Antibody recognition of UPF0235 protein E6G03_13695

The target is E6G03_13695, a small UPF0235 family protein from Actinomycetota.

Target sequence: MDAVSTRLRLRVSPGANRGGVVGRYGQAWKVRVAAPPEGGRANDAVVRLLAETLAVPRDAVRIVSGQGARDKIVELTGIDETQTERRLSSAVRKEQVS

The binder is an antibody Fv, starting from this sequence: VH: QVQLQESGPGLVKPSETLSLTCTVSGFSVSSYYWHWVRQAPGKGLEWLGVIAKNGWTPYNTPFTSRLTISVDTSKNQFSLKLSSVTAADTAVYYCARMDPDYFDHWGQGTLVTVSS VL: EIVLTQSPDFQSVTPKEKVTITCRASQSVLDFLHWYQQKPDQSPKLLIKHASTLHSGIPSRFSGSGSGTDFTLTINSLEAEDAATYYCQQDVNLPITFGQGTKLEIK

Backbone model:
Amino acid sequence: MDAVSTRLRLRVSPGANRGGVVGRYGQAWKVRVAAPPEGGRANDAVVRLLAETLAVPRDAVRIVSGQGARDKIVELTGIDETQTERRLSSAVRKEQVS
Amino acid sequence: QVQLQESGPGLVKPSETLSLTCTVSGFSVSSYYWHWVRQAPGKGLEWLGVIAKNGWTPYNTPFTSRLTISVDTSKNQFSLKLSSVTAADTAVYYCARMDPDYFDHWGQGTLVTVSS
Amino acid sequence: EIVLTQSPDFQSVTPKEKVTITCRASQSVLDFLHWYQQKPDQSPKLLIKHASTLHSGIPSRFSGSGSGTDFTLTINSLEAEDAATYYCQQDVNLPITFGQGTKLEIK
């Protein structure tokens, strides 16, 4: 059976220590990673952050565009748009409390 | 070093299109995270919009129907078109670079007056 | 949209004084809060990034503090050249917004 697939536009910002979901950014989501946004380390950090935040396996998170750029498009397998938005919004609320 | 310079007509008639160009020097066109910000006389700063490398152009809500931001990579320039202007659009217009989350470089600004 | 409210709108100050300007956000901006100085007839100039990090080339008499919703810009020993309007700015989400500005003048 085909898994549900969701595409997500990201704006990636560098951070000091730990990554996190920052919030909505127009039609995208802003995330923070502890690596230059244009490098391969940033891509690995984005994949780990989203997998952790969305409670999906790492291989369910694939960067399909913008591997060398701050603006990335990610394809998510096994999670729909509604659940994706809910979990990202929840991550933003936790970040704002701390 | 990175320098930004706005250019364009200083006087525009009501209902016409305001058109400005920002010339970028000392920085590659491969980094298109370029913003327009304006400041009405005696007033504060107002963000208009941004253009990203992939052509994504989020605009501030009041301007979504009137504003176009575009890039010319061959000239290392980006531009602003604001249609149907009124006196309320009279302002100093700045181009600016945001990297990563703050405006680290600004043009010198150009005053555009909308008047009959 | 996130509203940034600065205090005061205007302050007349004496050289050598310590000056404090505040910026309050209508919702949390985390540390995505930046400060700019604008002198008359000039473009804005970045002073403080991410609430508290001094930008390269900015004198150490400038400092910033805060996180979340409440932020402060401090000038420890004001110099005459610091007469300007100061703006806070957030980039936690779009649209990008600025505070209304705080104008400092020398007595």

The target site lies mostly on strands and their adjoining loops. It is rich in positive charge from Arg9, Arg11, Lys30, Arg32 and Arg70, while Val22 and Tyr25 offer surfaces for nonpolar packing. Binder residues are marked VH or VL, and unmarked residues belong to the target. Numbering is sequential along each chain, not by an antibody scheme.

All structures and outcomes here are computed predictions, with no laboratory measurement behind them. Each variant is made from the best design so far and compared with it.

1. VH Tyr33Ser likely makes a far poorer binder than the starting design. The tyrosine, in CDR-H1, lies against Asp71 and hydrogen-bonds to it. With serine, no reliable complex is predicted. Serine keeps a hydroxyl group but probably lacks the reach to replace these interactions.

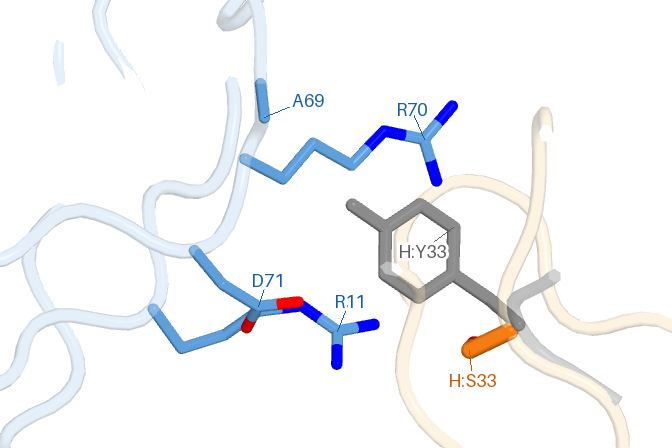
VH Tyr33Ser overlaid on the earlier pose near Arg11, Arg70 and Asp71, with the old side chain gray, the new one orange and target residues blue. The close-ups each come from a single predicted structure, whose polar contacts are dashed; the description keeps to bonds found in a majority of the models.

2. VL Asp91His with VL Val92Gln is flagged for a large loss of predicted affinity. In CDR-L3, the aspartate forms a salt bridge with Lys30 and a hydrogen bond with Tyr25, while the valine rests on Val22. The variant cannot be placed with confidence. Losing either the charge pair or the nonpolar contact could be responsible.

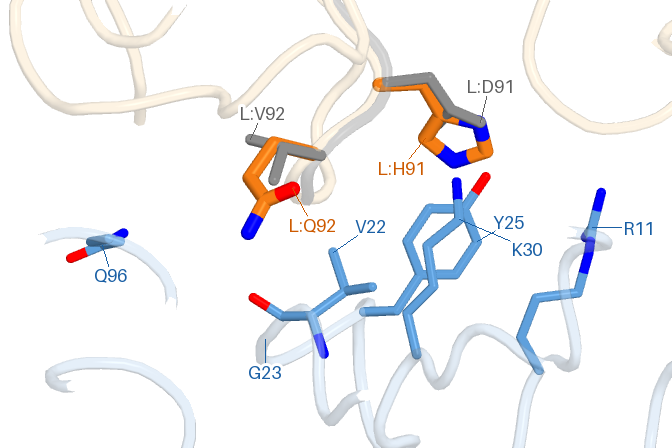
VL Asp91His and Val92Gln overlaid on the earlier pose, near target Val22, Tyr25 and Lys30.

3. Should VH Trp56Asn and VH Pro100Asp be adopted, the target is expected to be held far more weakly. The tryptophan spreads across Arg9, Tyr25 and Ala28, whereas the proline only grazes Arg11, Pro14 and Arg70. The new binding geometry is uncertain. Asparagine cannot cover the area of an indole ring, and removing proline may also loosen CDR-H3.

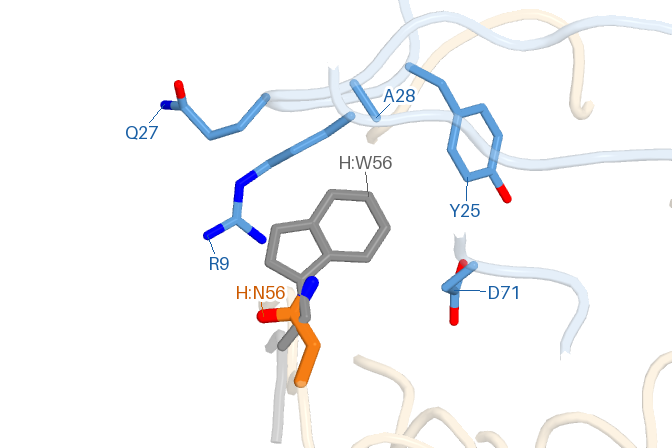
VH Trp56Asn beside target Arg9, Tyr25 and Ala28.

4. VL Asn93Ser gives a binder predicted to be better, and it is carried forward. Both side chains make only glancing contact with Arg24 and Tyr25, so local contacts do not explain the gain. Elsewhere, VH Tyr33 adds a hydrogen bond to the Asp71 backbone, VH Asp99 approaches the like-charged Glu38, and VL Ser28 loses its packing against Gln96.

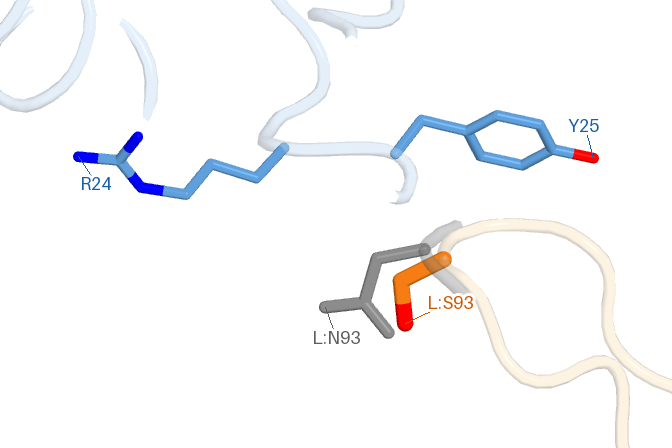
VL Asn93Ser beside target Arg24 and Tyr25.

5. For VH Tyr32Asn with VL Asp91Tyr, the prediction signals a large affinity loss. VH Tyr32 only brushes Arg70, while VL Asp91 engages both Lys30 and Tyr25. No dependable pose emerges. A bulky neutral ring in place of the acid is the more plausible cause, though the mutations are not separated.

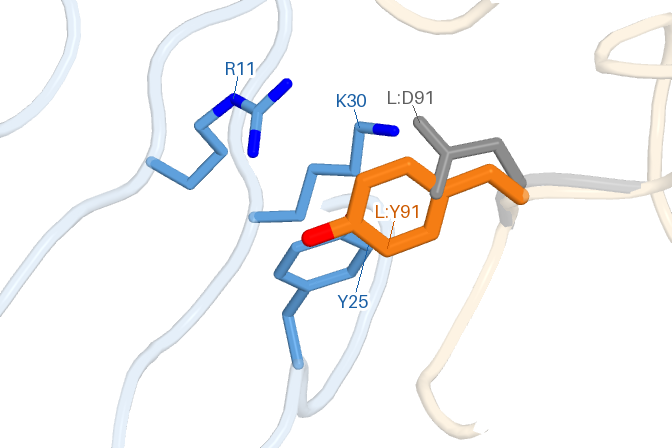
VL Asp91Tyr overlaid on the earlier pose, near target Arg11, Tyr25 and Lys30.

6. With VH Tyr33Met and VL His50Arg, the target is predicted to be held about equally tightly, and neither is kept. Methionine gives up the tyrosine's hydrogen bonds and its packing with Arg70 but still lies against Arg11 and Asp71. The new arginine hydrogen-bonds to the Pro14 backbone yet puts positive charge near Arg32, which histidine scarcely touched. Gains and costs may cancel.

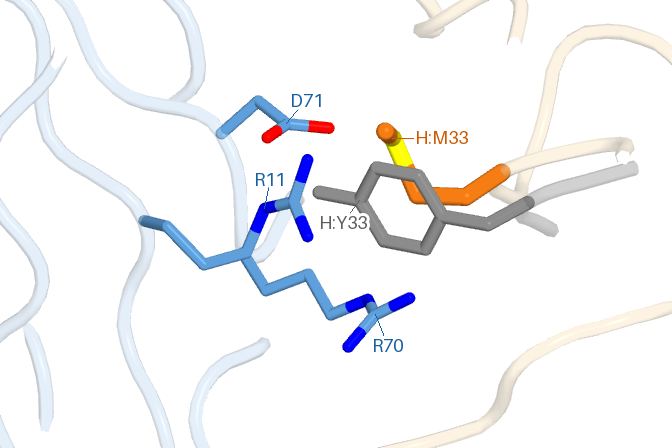
VH Tyr33Met among target Arg11, Arg70 and Asp71.

7. VH Asp101Gln with VL Phe32Tyr is expected to make a far poorer binder. The aspartate hydrogen-bonds to Ser13 and pairs with Lys30, and the phenylalanine nestles among Ser13, Val22, Lys30 and Arg32. The variant has no trustworthy placement. Lost charge or a crowding hydroxyl could each disturb this shared patch.

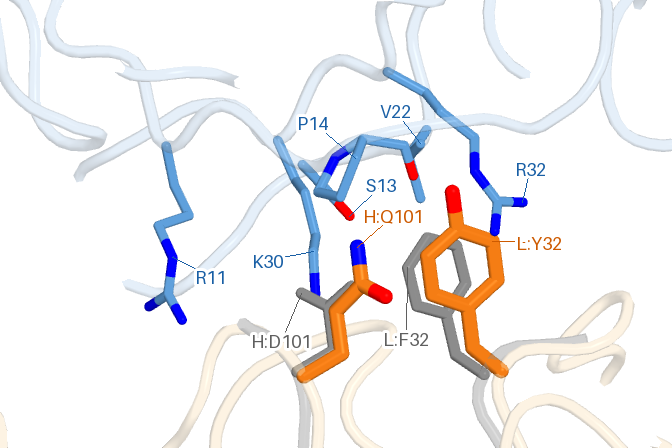
VH Asp101Gln and VL Phe32Tyr overlaid on the earlier pose, near target Ser13, Val22, Lys30 and Arg32.

8. VH Tyr33Asp registers as roughly neutral for predicted affinity and is not retained here. The ring's packing and hydrogen bonds give way to a salt bridge with Arg11, perhaps offset by repulsion from nearby Asp71. VL Asp91 also loses its hold on Tyr25. Together with the methionine variant, this suggests that the ring is dispensable if its replacement engages Arg11.

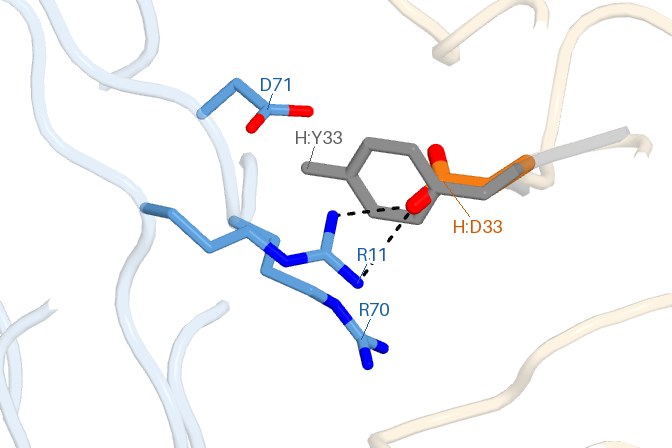
VH Tyr33Asp among target Arg11, Arg70 and Asp71.

9. Should VH Asp101Gln be adopted alone, the modelled hold on the target is far weaker. The complex becomes too uncertain to assign contacts. Glutamine could in principle hydrogen-bond to Ser13, but it is longer than aspartate and cannot form the Lys30 salt bridge. This mutation suffices for a loss like that of variant 7, leaving the effect of VL Phe32Tyr unknown.

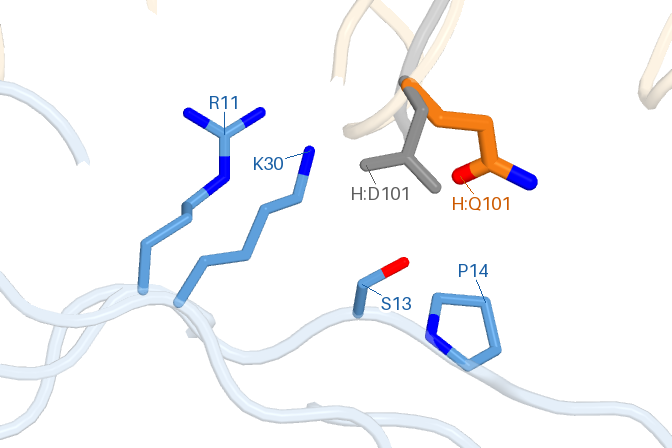
VH Asp101Gln overlaid on the earlier pose, near target Ser13 and Lys30.

10. VL Asp91Tyr with VL Leu94Asp is predicted to bind far more poorly. One mutation removes an acidic partner of Lys30, and the other puts a charge where leucine covers Tyr25 and Gly26. No convincing complex results. Burying a carboxylate is generally costly, but either change could account for the loss.

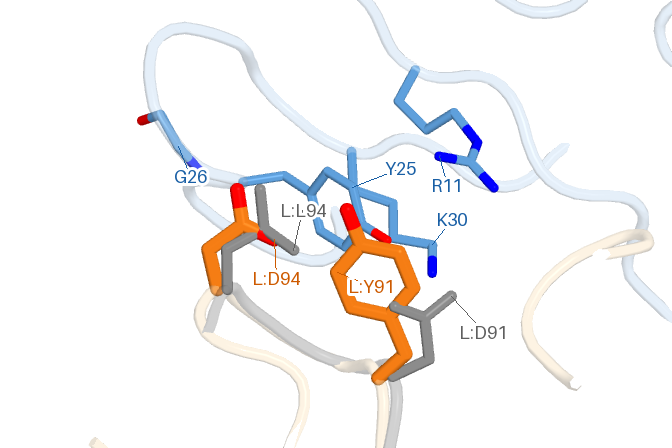
VL Asp91Tyr and Leu94Asp overlaid on the earlier pose, near target Tyr25, Gly26 and Lys30.

11. VH Lys53Ser with VL Ile96Leu is flagged for a gain in predicted affinity, and both are carried forward. Neither residue at VH 53 contacts the target consistently, and both at VL 96 merely skim Tyr25. VH Asp99 moves clear of Glu38, and VH Tyr33 loses its bond to the Asp71 backbone. Direct contacts offer little explanation, although shedding a positive charge may suit so basic a site.

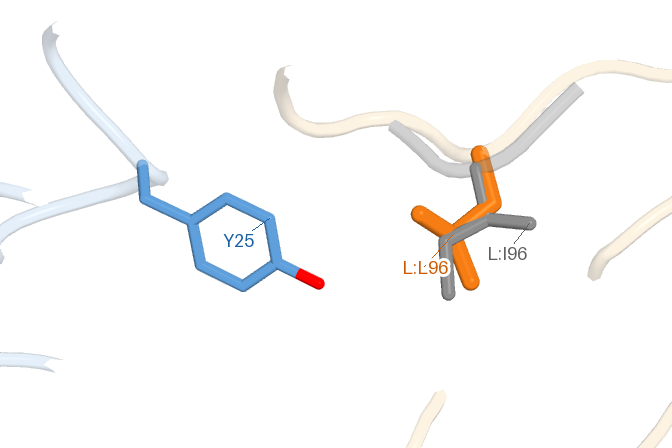
VL Ile96Leu beside target Tyr25.

12. With VL Leu94Tyr, the target is expected to be held far more weakly. Leucine fits against Tyr25 and Gly26, and the tyrosine variant yields no reliable pose. Packing against glycine brings a side chain close to the target backbone, which may leave too little room for a rigid ring.

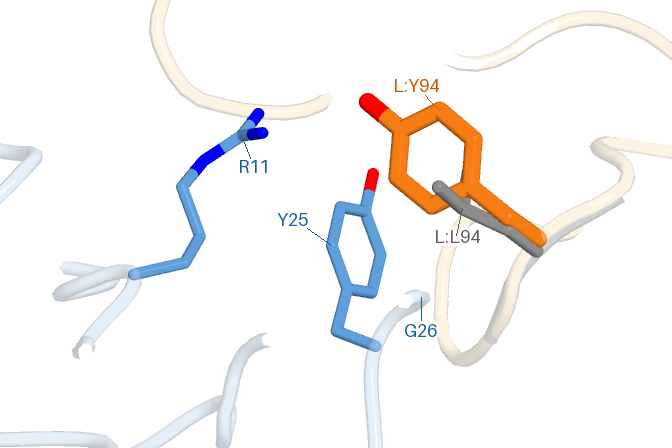
VL Leu94Tyr overlaid on the earlier pose, near target Tyr25 and Gly26.

13. VH Tyr33Asp with VH Asn54Gly makes a better binder in the prediction, and both are carried forward. Aspartate again trades the tyrosine's packing and hydrogen bonds for an Arg11 salt bridge close to Asp71, while glycine drops a faint contact with Asp71. VH Trp56 gains packing with Ala28 and VH Met98 a backbone hydrogen bond with Arg70, though VL Phe32 eases off Ser13. Since the aspartate alone was neutral in an earlier background, glycine may help accommodate it, but this is not tested separately.

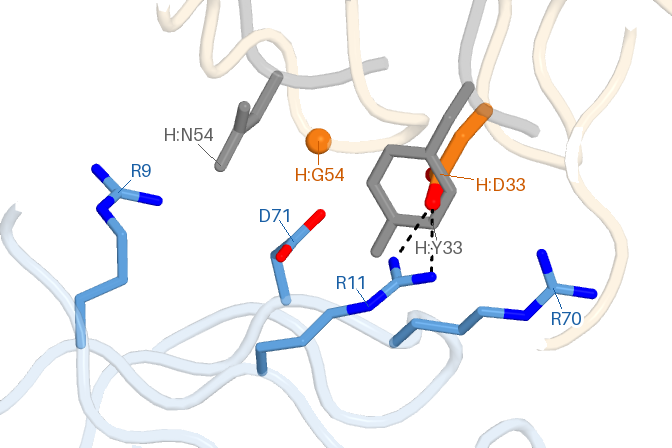
VH Tyr33Asp and Asn54Gly near target Arg9, Arg11, Arg70 and Asp71.

14. For VH Asp101Glu with VL Val92Trp, the computed signal is a large affinity loss. The aspartate links Ser13 and Lys30, and the valine lightly touches Val22, Arg24, Tyr25 and Lys30. The variant's placement is unresolved. Glutamate keeps the charge but may overshoot its partners, and tryptophan may be too large.

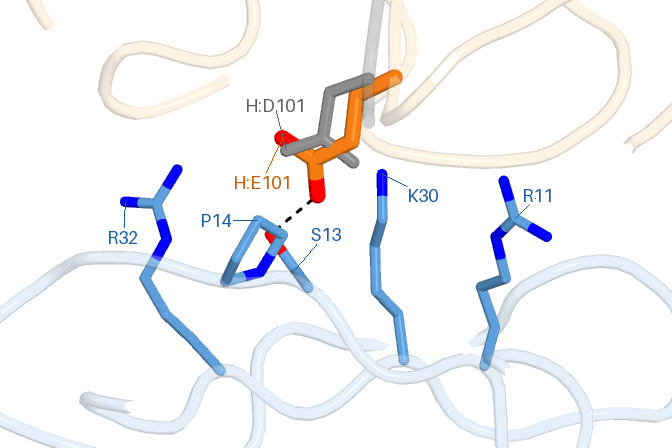
VH Asp101Glu near target Ser13, Lys30 and Arg32.

15. Should VL Leu30Ile and VL Asp31Thr be adopted, the target is predicted to be held more weakly. Isoleucine sits more fully against Val22 than leucine does, and VL Ser28 regains Gln96. Threonine, however, reduces the Arg32 salt bridge to a marginal contact. The lost charge pair probably outweighs the added packing.

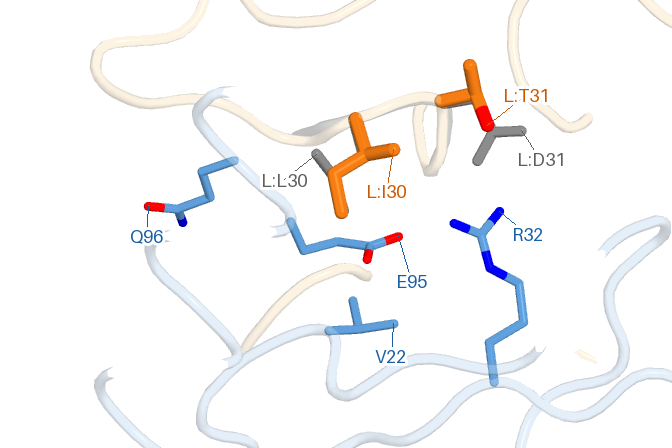
VL Leu30Ile and Asp31Thr near target Val22, Arg32 and Gln96.

16. VH Tyr32Ser with VL Asp91Glu is modelled as on par with the best design so far and is not kept. Serine, like tyrosine, hardly reaches Arg70. Glutamate preserves the salt bridge and backbone hydrogen bond with Lys30 and adds a hydrogen bond to Tyr25, suggesting that charge matters more than length here. Elsewhere, VH Asp33 gains a salt bridge with Arg70 while VH Asp101 loses its own with Lys30.

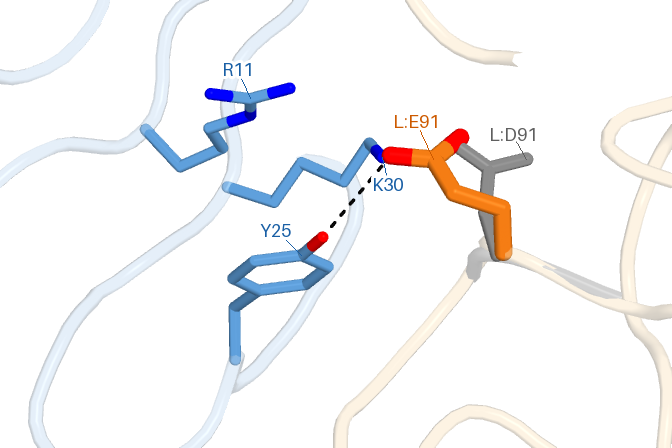
VL Asp91Glu near target Arg11, Tyr25 and Lys30.

17. VH Asp101Asn with VL Leu30Val is flagged for a large drop in predicted affinity. Asparagine retains the Ser13 hydrogen bond but not the Lys30 salt bridge, and VH Met98 loses its bond with Arg70. VL 30 stays peripheral, while VL Ser28 and VL Phe32 gain some packing. Because asparagine closely matches aspartate in shape, the missing charge is the leading suspect, though the valine may contribute.

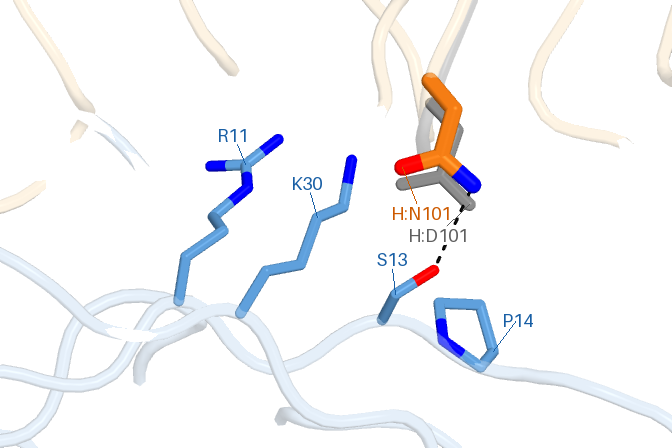
VH Asp101Asn near target Ser13, Pro14 and Lys30.

18. With VL Val92Trp alone, the expected hold on the target is far weaker. Tryptophan presses against Val22, which valine only grazed, but the salt bridge from VH Asp101 to Lys30 and the bond between VH Met98 and Arg70 both disappear. The larger ring appears to gain local packing by disturbing the fit of CDR-H3. It could also explain variant 14, so VH Asp101Glu cannot be judged.

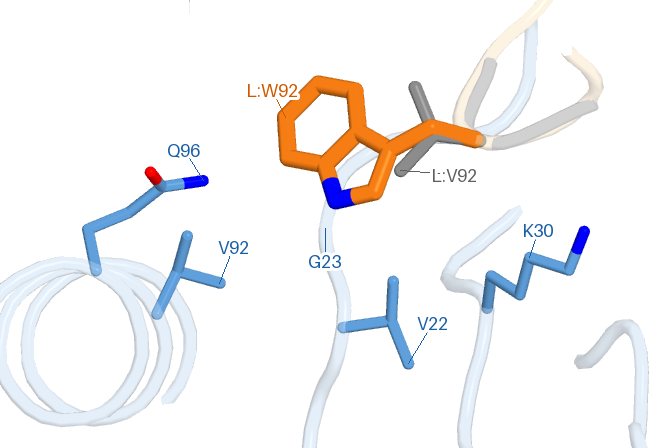
VL Val92Trp near target Val22, Gly23 and Lys30.

The best design overall is variant 13, which is predicted to bind far better than the start. It carries VH Tyr33Asp, Lys53Ser and Asn54Gly together with VL Asn93Ser and Ile96Leu.

Final sequence: VH: QVQLQESGPGLVKPSETLSLTCTVSGFSVSSYDWHWVRQAPGKGLEWLGVIASGGWTPYNTPFTSRLTISVDTSKNQFSLKLSSVTAADTAVYYCARMDPDYFDHWGQGTLVTVSS VL: EIVLTQSPDFQSVTPKEKVTITCRASQSVLDFLHWYQQKPDQSPKLLIKHASTLHSGIPSRFSGSGSGTDFTLTINSLEAEDAATYYCQQDVSLPLTFGQGTKLEIK

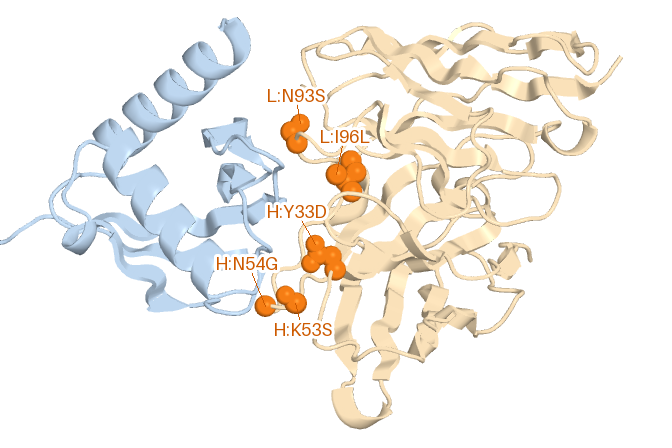
The whole final complex, with the target pale blue, the binder pale orange and side chains that differ from the start as orange spheres.

The predictions favor a binder that meets this basic surface with well-placed acids: VH Asp101 and VL Asp91 at Lys30, VL Asp31 at Arg32, VH Asp33 at Arg11 and VH Asp99, which was never varied, at Arg70. Glutamate appears acceptable at VL 91. VH 33 also accommodates tyrosine or methionine, but serine fares badly.

Around these charges, the favored packing comes from a broad aromatic at VH 56 over Arg9, Tyr25 and Ala28, phenylalanine at VL 32 among Val22, Lys30 and Arg32, and leucine at VL 94 against Tyr25 and Gly26. Small residues at VH 53, VH 54 and VL 93 accompany the predicted gains despite little direct contact, although only VL Asn93Ser is tested alone.

The predictions argue against neutralizing the partners of Lys30 or Arg32 and against placing large rings at VL 92 or VL 94. In these variants, extra packing does not make up for a lost salt bridge.